Scientist: The target is the zinc uptake regulator from unclassified Candidatus Tokpelaia, possibly one domain of it: MKLTSKQDSVLSLLLQEKKTLSAYTILERLRHQGFRAPLQVYRVLDKLIELGLVHRLESMNSFIACSYPQFENHTLIAFTICKHCENITEFHNKILNEELNKYMQTIHFQEEGTKLEIRGTCALCQKRQVIS

The starting nanobody, numbered sequentially: EVQLVESGGGLVQAGGSLRLFCAASGFIVSRFIMAWLRQAPGKRREWVALIRPNGKAFYADSVKDRFTISRDNAKNTVSLQMNSLKPEDTAIYFCARLQGGNIDLWGQGTQVTVSS

All structures and binding outcomes here are predicted, not measured.

Would I33L with L98P hurt the binder's predicted grip? Ile33 in CDR1 rests against the target's Ser67, and Leu98 in CDR3 against its Leu15.

Colleague: Yes, predicted binding weakens greatly, and no reliable pose emerges. Proline may distort CDR3 and sacrifice a hydrophobic contact, though either change could be responsible.

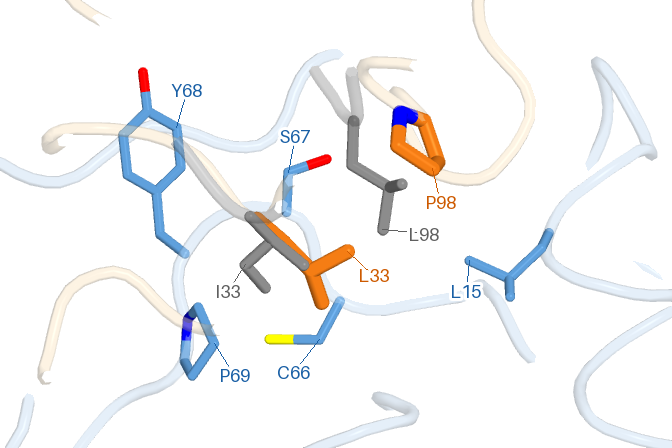
I33L and L98P near target Leu15 and Ser67, with old side chains gray, new ones orange and target residues blue. Throughout, dashed lines are the polar contacts of just the one model drawn; only those that persist from model to model count as bonds in the text.

Scientist: Is Q99G with N102P neutral for predicted binding? In CDR3, Gln99 grazes the target's Ser67, while Asn102 lies against its Glu17 and Lys18.

Colleague: No, the pair is predicted to be highly beneficial, and becomes the parent sequence. Pro102 keeps those contacts and adds the target's Leu15 and Ile64. Its ring probably suits that nonpolar patch, while glycine may help the loop turn.

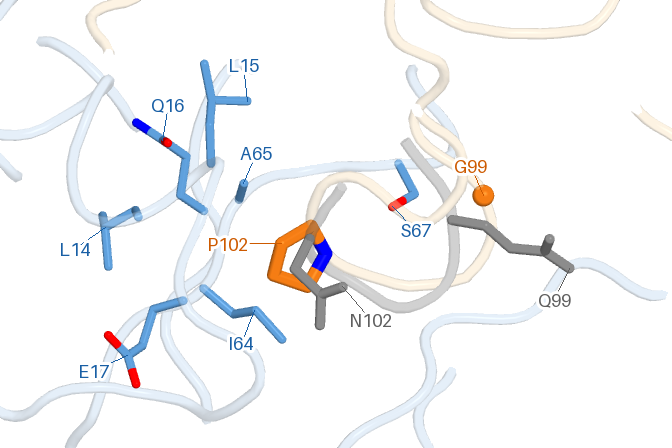
N102P and Q99G near target Leu15, Glu17, Ile64 and Ser67.

Scientist: Does I33W with N54V gain or lose computed affinity? Ile33 now touches the target's Ser67 and Pro69, and Asn54 in CDR2 brushes its Phe71.

Colleague: It loses predicted affinity. Trp33 reaches the target's Leu53 and hydrogen-bonds to the backbone of Ser67 and Tyr68, but Val54 has no lasting contact. The binder's Arg52 and Gly100 also lose contacts, so the bulky ring may displace neighbouring loops.

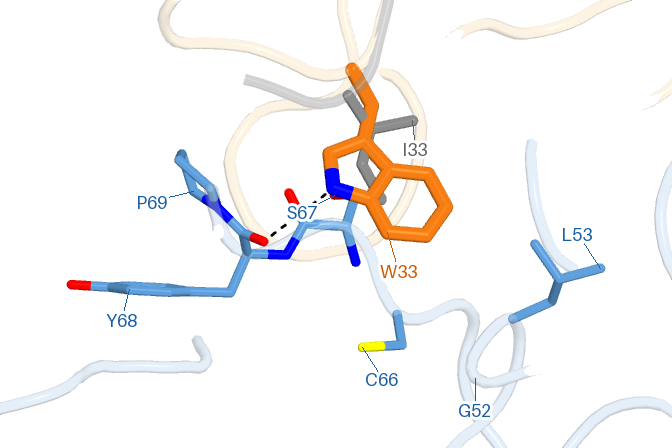
I33W near target Leu53, Ser67 and Tyr68.

Scientist: Which is predicted to bind more strongly, the parent sequence or a variant with K56R, F58W and L98D? In CDR2, Lys56 skims the target's Met1, and Phe58 nestles against its Met1, Leu51 and Leu53. Leu98 meets its Leu15 and Ser67.

Colleague: The parent sequence is predicted to be far stronger, and the variant has no dependable placement. Aspartate beside the target's Leu15 could bury a charge, and tryptophan may crowd the phenylalanine's site.

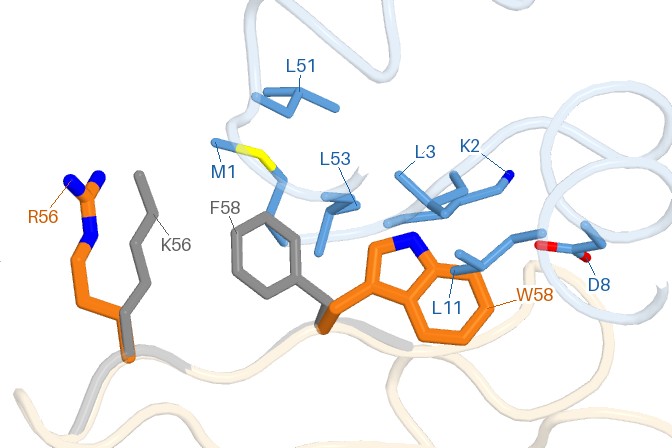
F58W and K56R laid onto the earlier pose, near target Met1, Leu51 and Leu53.

Scientist: How does I33L with G99T alter recognition? Ile33 contacts the target's Ser67 and Pro69, while Gly99 only grazes Ser67.

Colleague: Predicted recognition worsens sharply. Leu33 retains only Ser67, Thr99 makes glancing contacts, and the binder's Pro102 leaves the target's Leu15. A branched residue may hinder a turn that glycine allows, but I33L is not cleared of blame.

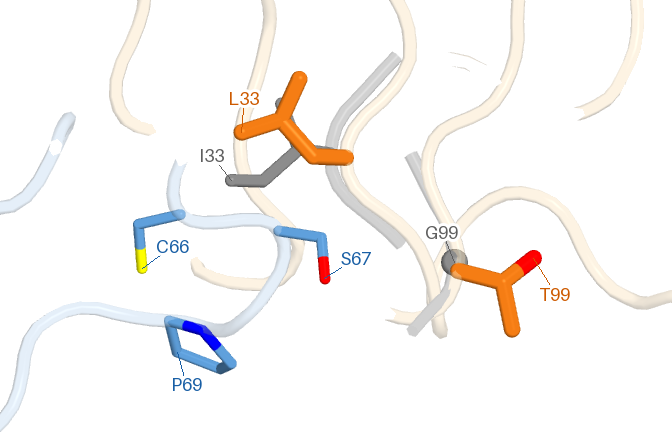
I33L and G99T near target Ser67 and Pro69.

Scientist: Would Y59K with G100D hurt the predicted grip? Tyr59 in CDR2 pairs backbone to backbone with the target's Met1 and Leu3, as Gly100 in CDR3 does with its Glu90.

Colleague: Yes, modelled binding weakens. Lys59 preserves the pairing and touches the target's Lys2, but Asp100 trades the Glu90 bond for contact with Thr89. Aspartate might be repelled by that glutamate or restrict the loop.

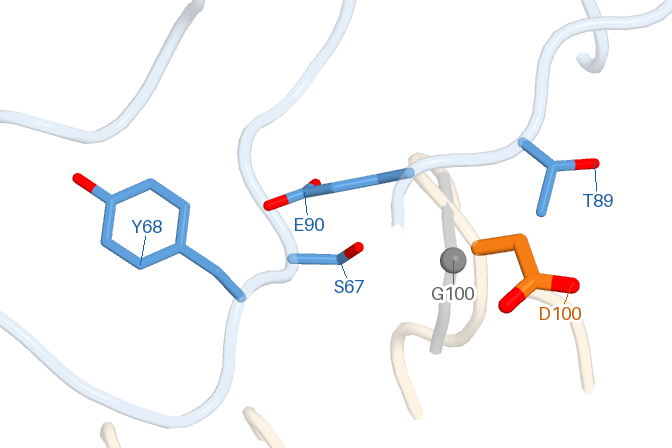
G100D near target Thr89 and Glu90.

Scientist: Is R52M with G101H neutral? Arg52 in CDR2 hydrogen-bonds to the target's Leu51 backbone and leans on its Pro69. The Gly101 backbone bonds to its Ser67.

Colleague: No, it is predicted to be very detrimental, leaving no convincing complex. Methionine cannot donate arginine's hydrogen bond, and histidine may overfill a tight turn.

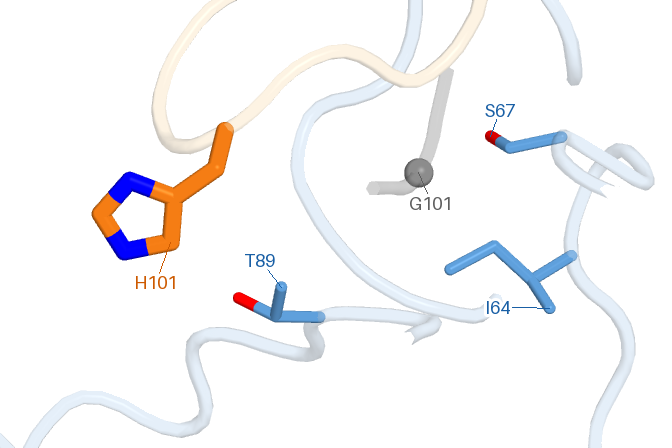
G101H laid onto the earlier pose, near target Ile64, Ser67 and Thr89.

Scientist: Does computed affinity rise or fall with R52I, G99L and P102E? Arg52 holds the target's Leu51 and Pro69, Gly99 brushes its Ser67, and Pro102 covers its Leu15, Glu17, Lys18 and Ile64.

Colleague: Predicted affinity falls steeply, with no trustworthy pose. Glutamate would bring negative charge beside the target's Glu17 and its nonpolar patch, although the other changes could matter as much.

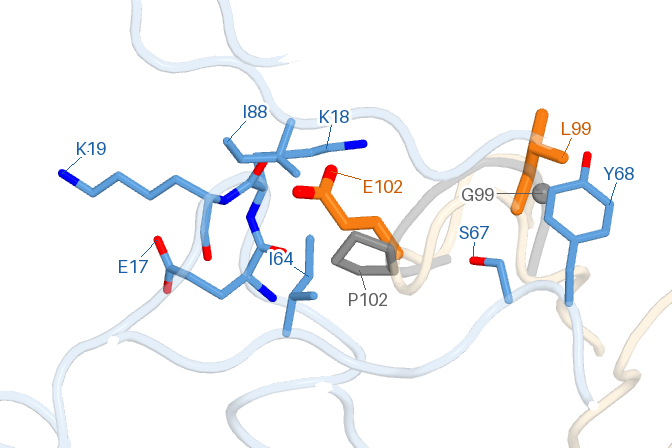
P102E and G99L laid onto the earlier pose, near target Glu17, Ile64 and Ser67.

Scientist: Rank L50F, P53F and F58R together against the parent sequence. In CDR2, Leu50 touches the target's Leu53, Pro53 its Pro69 and Phe71, and Phe58 its Met1, Leu51 and Leu53.

Colleague: The parent sequence is expected to bind far more strongly, as the variant finds no settled position. Arginine probably suits that oily surface poorly, and the added rings may crowd the loop.

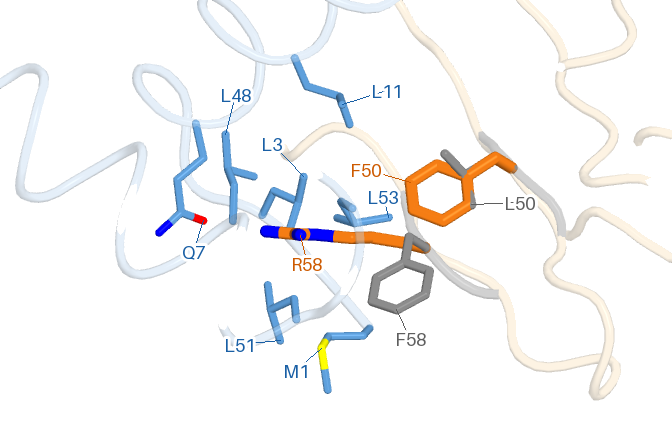
F58R and L50F laid onto the earlier pose, near target Met1, Leu51 and Leu53.

Scientist: What do R52Q and A57L do to recognition? Arg52 contacts the target's Leu51 and Pro69, and Ala57 in CDR2 pairs with its Met1 backbone.

Colleague: Predicted recognition improves, making this the parent sequence. Gln52 stays on Pro69 without the Leu51 bond, and Leu57 keeps the backbone pairing. The contacts don't explain the gain, but arginine appears dispensable.

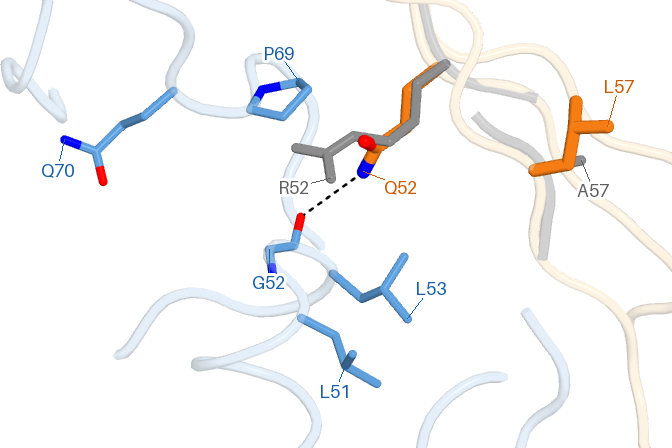
R52Q and A57L near target Leu51, Gly52 and Pro69.

Scientist: Would I28T, I33S and P53V together weaken the modelled grip? Ile28 in CDR1 has no lasting contact, Ile33 rests on the target's Ser67 and Pro69, and Pro53 now just skims Pro69.

Colleague: No, predicted binding improves, and all three enter the parent sequence. Ser33 hydrogen-bonds to the target's Ser67 backbone, Val53 settles onto Pro69, and Thr28 remains unengaged. The binder's Asn54 also reaches Pro69, and its Leu98 backbone bonds to Ser67. Smaller, polar serine may let the loops sit closer, though no change is tested alone.

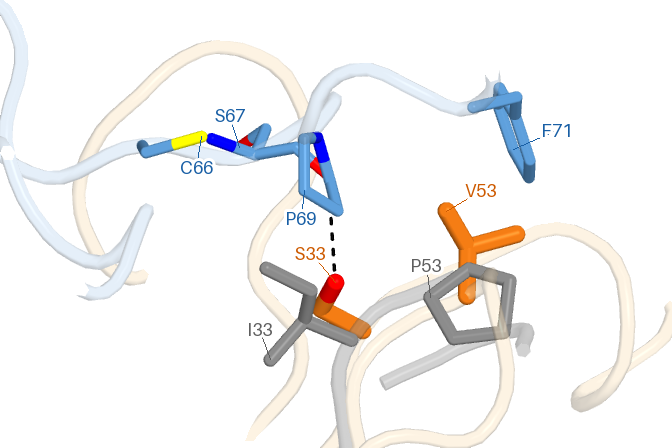
I33S and P53V near target Ser67 and Pro69.

Scientist: Is P102I with I103L neutral? Pro102 sits on the target's Leu15, Glu17 and Ile64. Ile103 in CDR3 contacts its Leu15 through both packing and backbone bonding.

Colleague: No, it is computed to be detrimental. Leu103 keeps its hold, but Ile102 touches only the target's Lys18, and the binder's framework Trp47 and Trp106 lose contacts. Proline's shape may matter more than hydrophobicity alone.

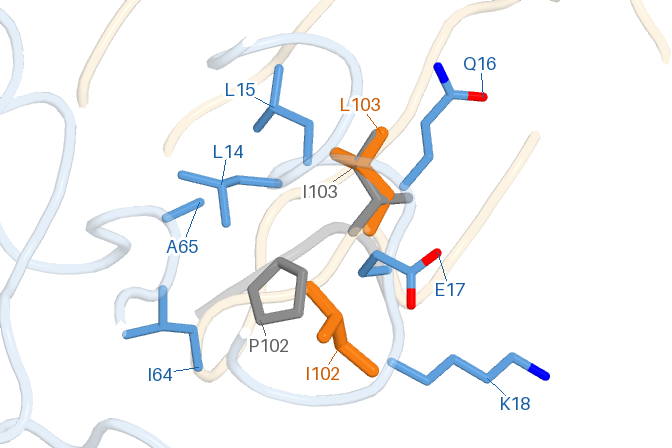
P102I and I103L near target Leu15, Lys18 and Ile64.

Scientist: Does N54F with F58W gain or lose modelled affinity? Asn54 lies against the target's Pro69 and Phe71, and Phe58 against its Met1 and Leu53.

Colleague: It loses a great deal of predicted affinity, and its placement is uncertain. Both changes add bulk where space may be limited. F58W has now fared poorly twice, though never alone.

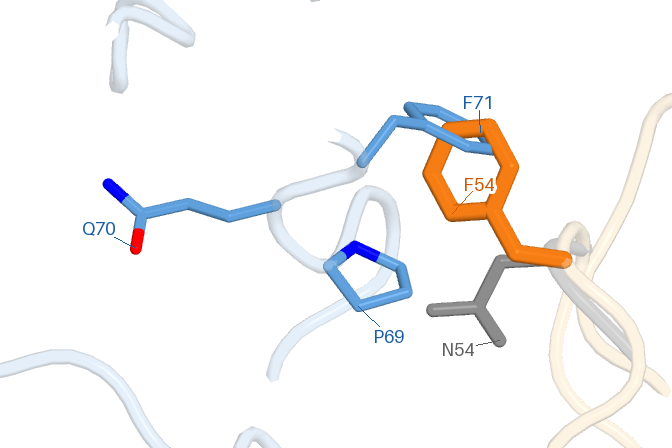
N54F laid onto the earlier pose, near target Pro69 and Phe71.

Scientist: How does F58V with P102G rank against the parent sequence? Phe58 covers the target's Met1 and Leu53, and Pro102 its Leu15, Glu17 and Ile64.

Colleague: The parent sequence is predicted to be far stronger. Val58 keeps those partners and adds the target's Leu3, but Gly102 makes only fleeting contacts. Removing the proline ring plausibly costs both packing and loop rigidity.

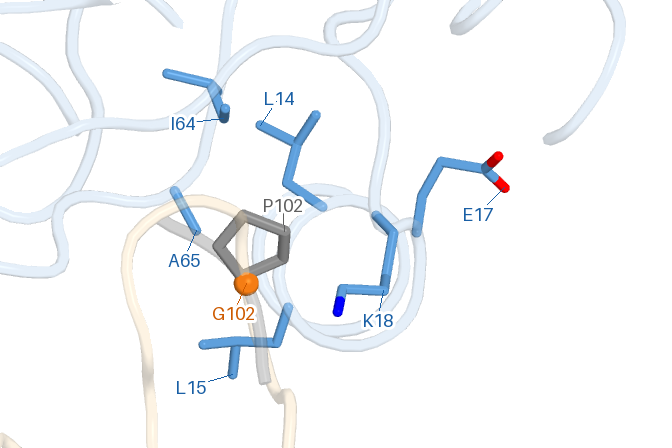
P102G near target Leu15, Glu17 and Ile64.

Scientist: How do Y59G, G99D and G101W affect recognition? Tyr59 pairs with the target's Met1 and Leu3, Gly99 grazes its Ser67, Tyr68 and Glu90, and Gly101 bonds to Ser67.

Colleague: Modelled recognition becomes much worse. Gly59 keeps the pairing, and Asp99 makes only light contact. Trp101 spreads over the target's Leu14, Leu15, Glu17, Ile64 and Ala65 and bonds to its Ile88 backbone, but loses Ser67. The binder's framework Leu37 and Arg45 lose contacts with the target's Gln16, suggesting that the new packing shifts the binder unfavorably.

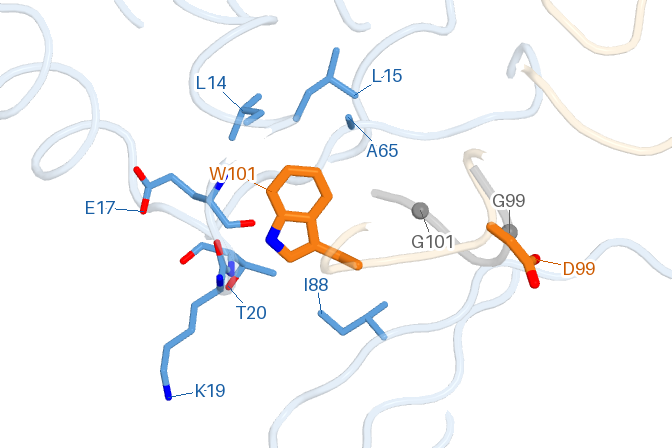
G101W and G99D near target Leu14, Leu15 and Ile88, with the old binder laid onto the new pose.

Scientist: Would N54W with F58I hurt the predicted grip? Asn54 touches the target's Pro69 and Phe71, and Phe58 its Met1 and Leu53.

Colleague: Yes, predicted binding drops heavily, with no credible pose. Tryptophan may be too large here, and isoleucine lacks phenylalanine's flat face, but their effects cannot be separated.

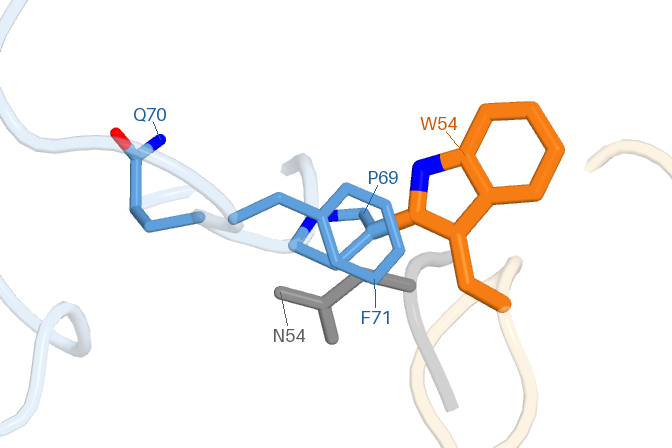
N54W near target Pro69 and Phe71.

Scientist: Which design comes out best, and what does this target want?

Colleague: The best carries I28T, I33S, R52Q, P53V, A57L, Q99G and N102P. It has a confidently modelled interface and is predicted to bind far better than the start: EVQLVESGGGLVQAGGSLRLFCAASGFTVSRFSMAWLRQAPGKRREWVALIQVNGKLFYADSVKDRFTISRDNAKNTVSLQMNSLKPEDTAIYFCARLGGGPIDLWGQGTQVTVSS

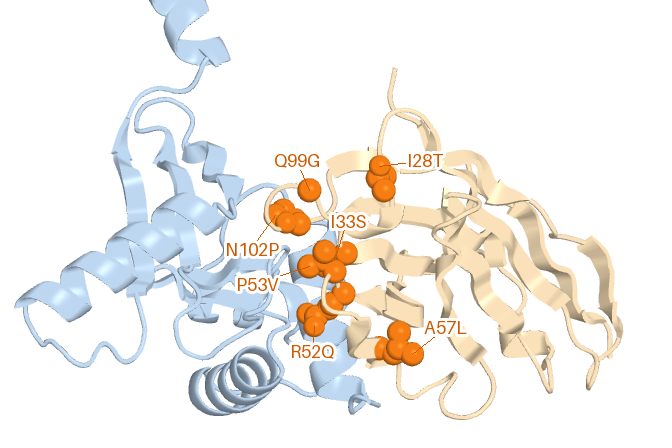
The final complex, with the target pale blue, the binder pale orange and side chains that differ from the start as orange spheres.

Colleague: The predictions favor nonpolar cover for the target's Leu15, supplied by the binder's Trp47, Leu98, Pro102 and Ile103. Trp47 also spans the target's Leu3, Asp8, Leu11 and Ser12, while framework Leu37, Arg45 and Trp106 surround its Gln16. Binder positions 57 and 59 pair with the target's N-terminal backbone, an arrangement that tolerates different side chains, and Phe58 covers its Met1 and Leu53.

Around the target's Ser67 and Pro69, they favor a small polar residue at binder position 33, modest side chains such as Gln52, Val53 and Asn54, and glycines at 99 to 101 that leave backbone free to hydrogen-bond. They disfavor bulk at 54 or in that glycine stretch, acidic residues from 98 to 102, and replacing Leu98, Phe58 or Pro102. Because the changes always come in groups, these preferences remain inferences.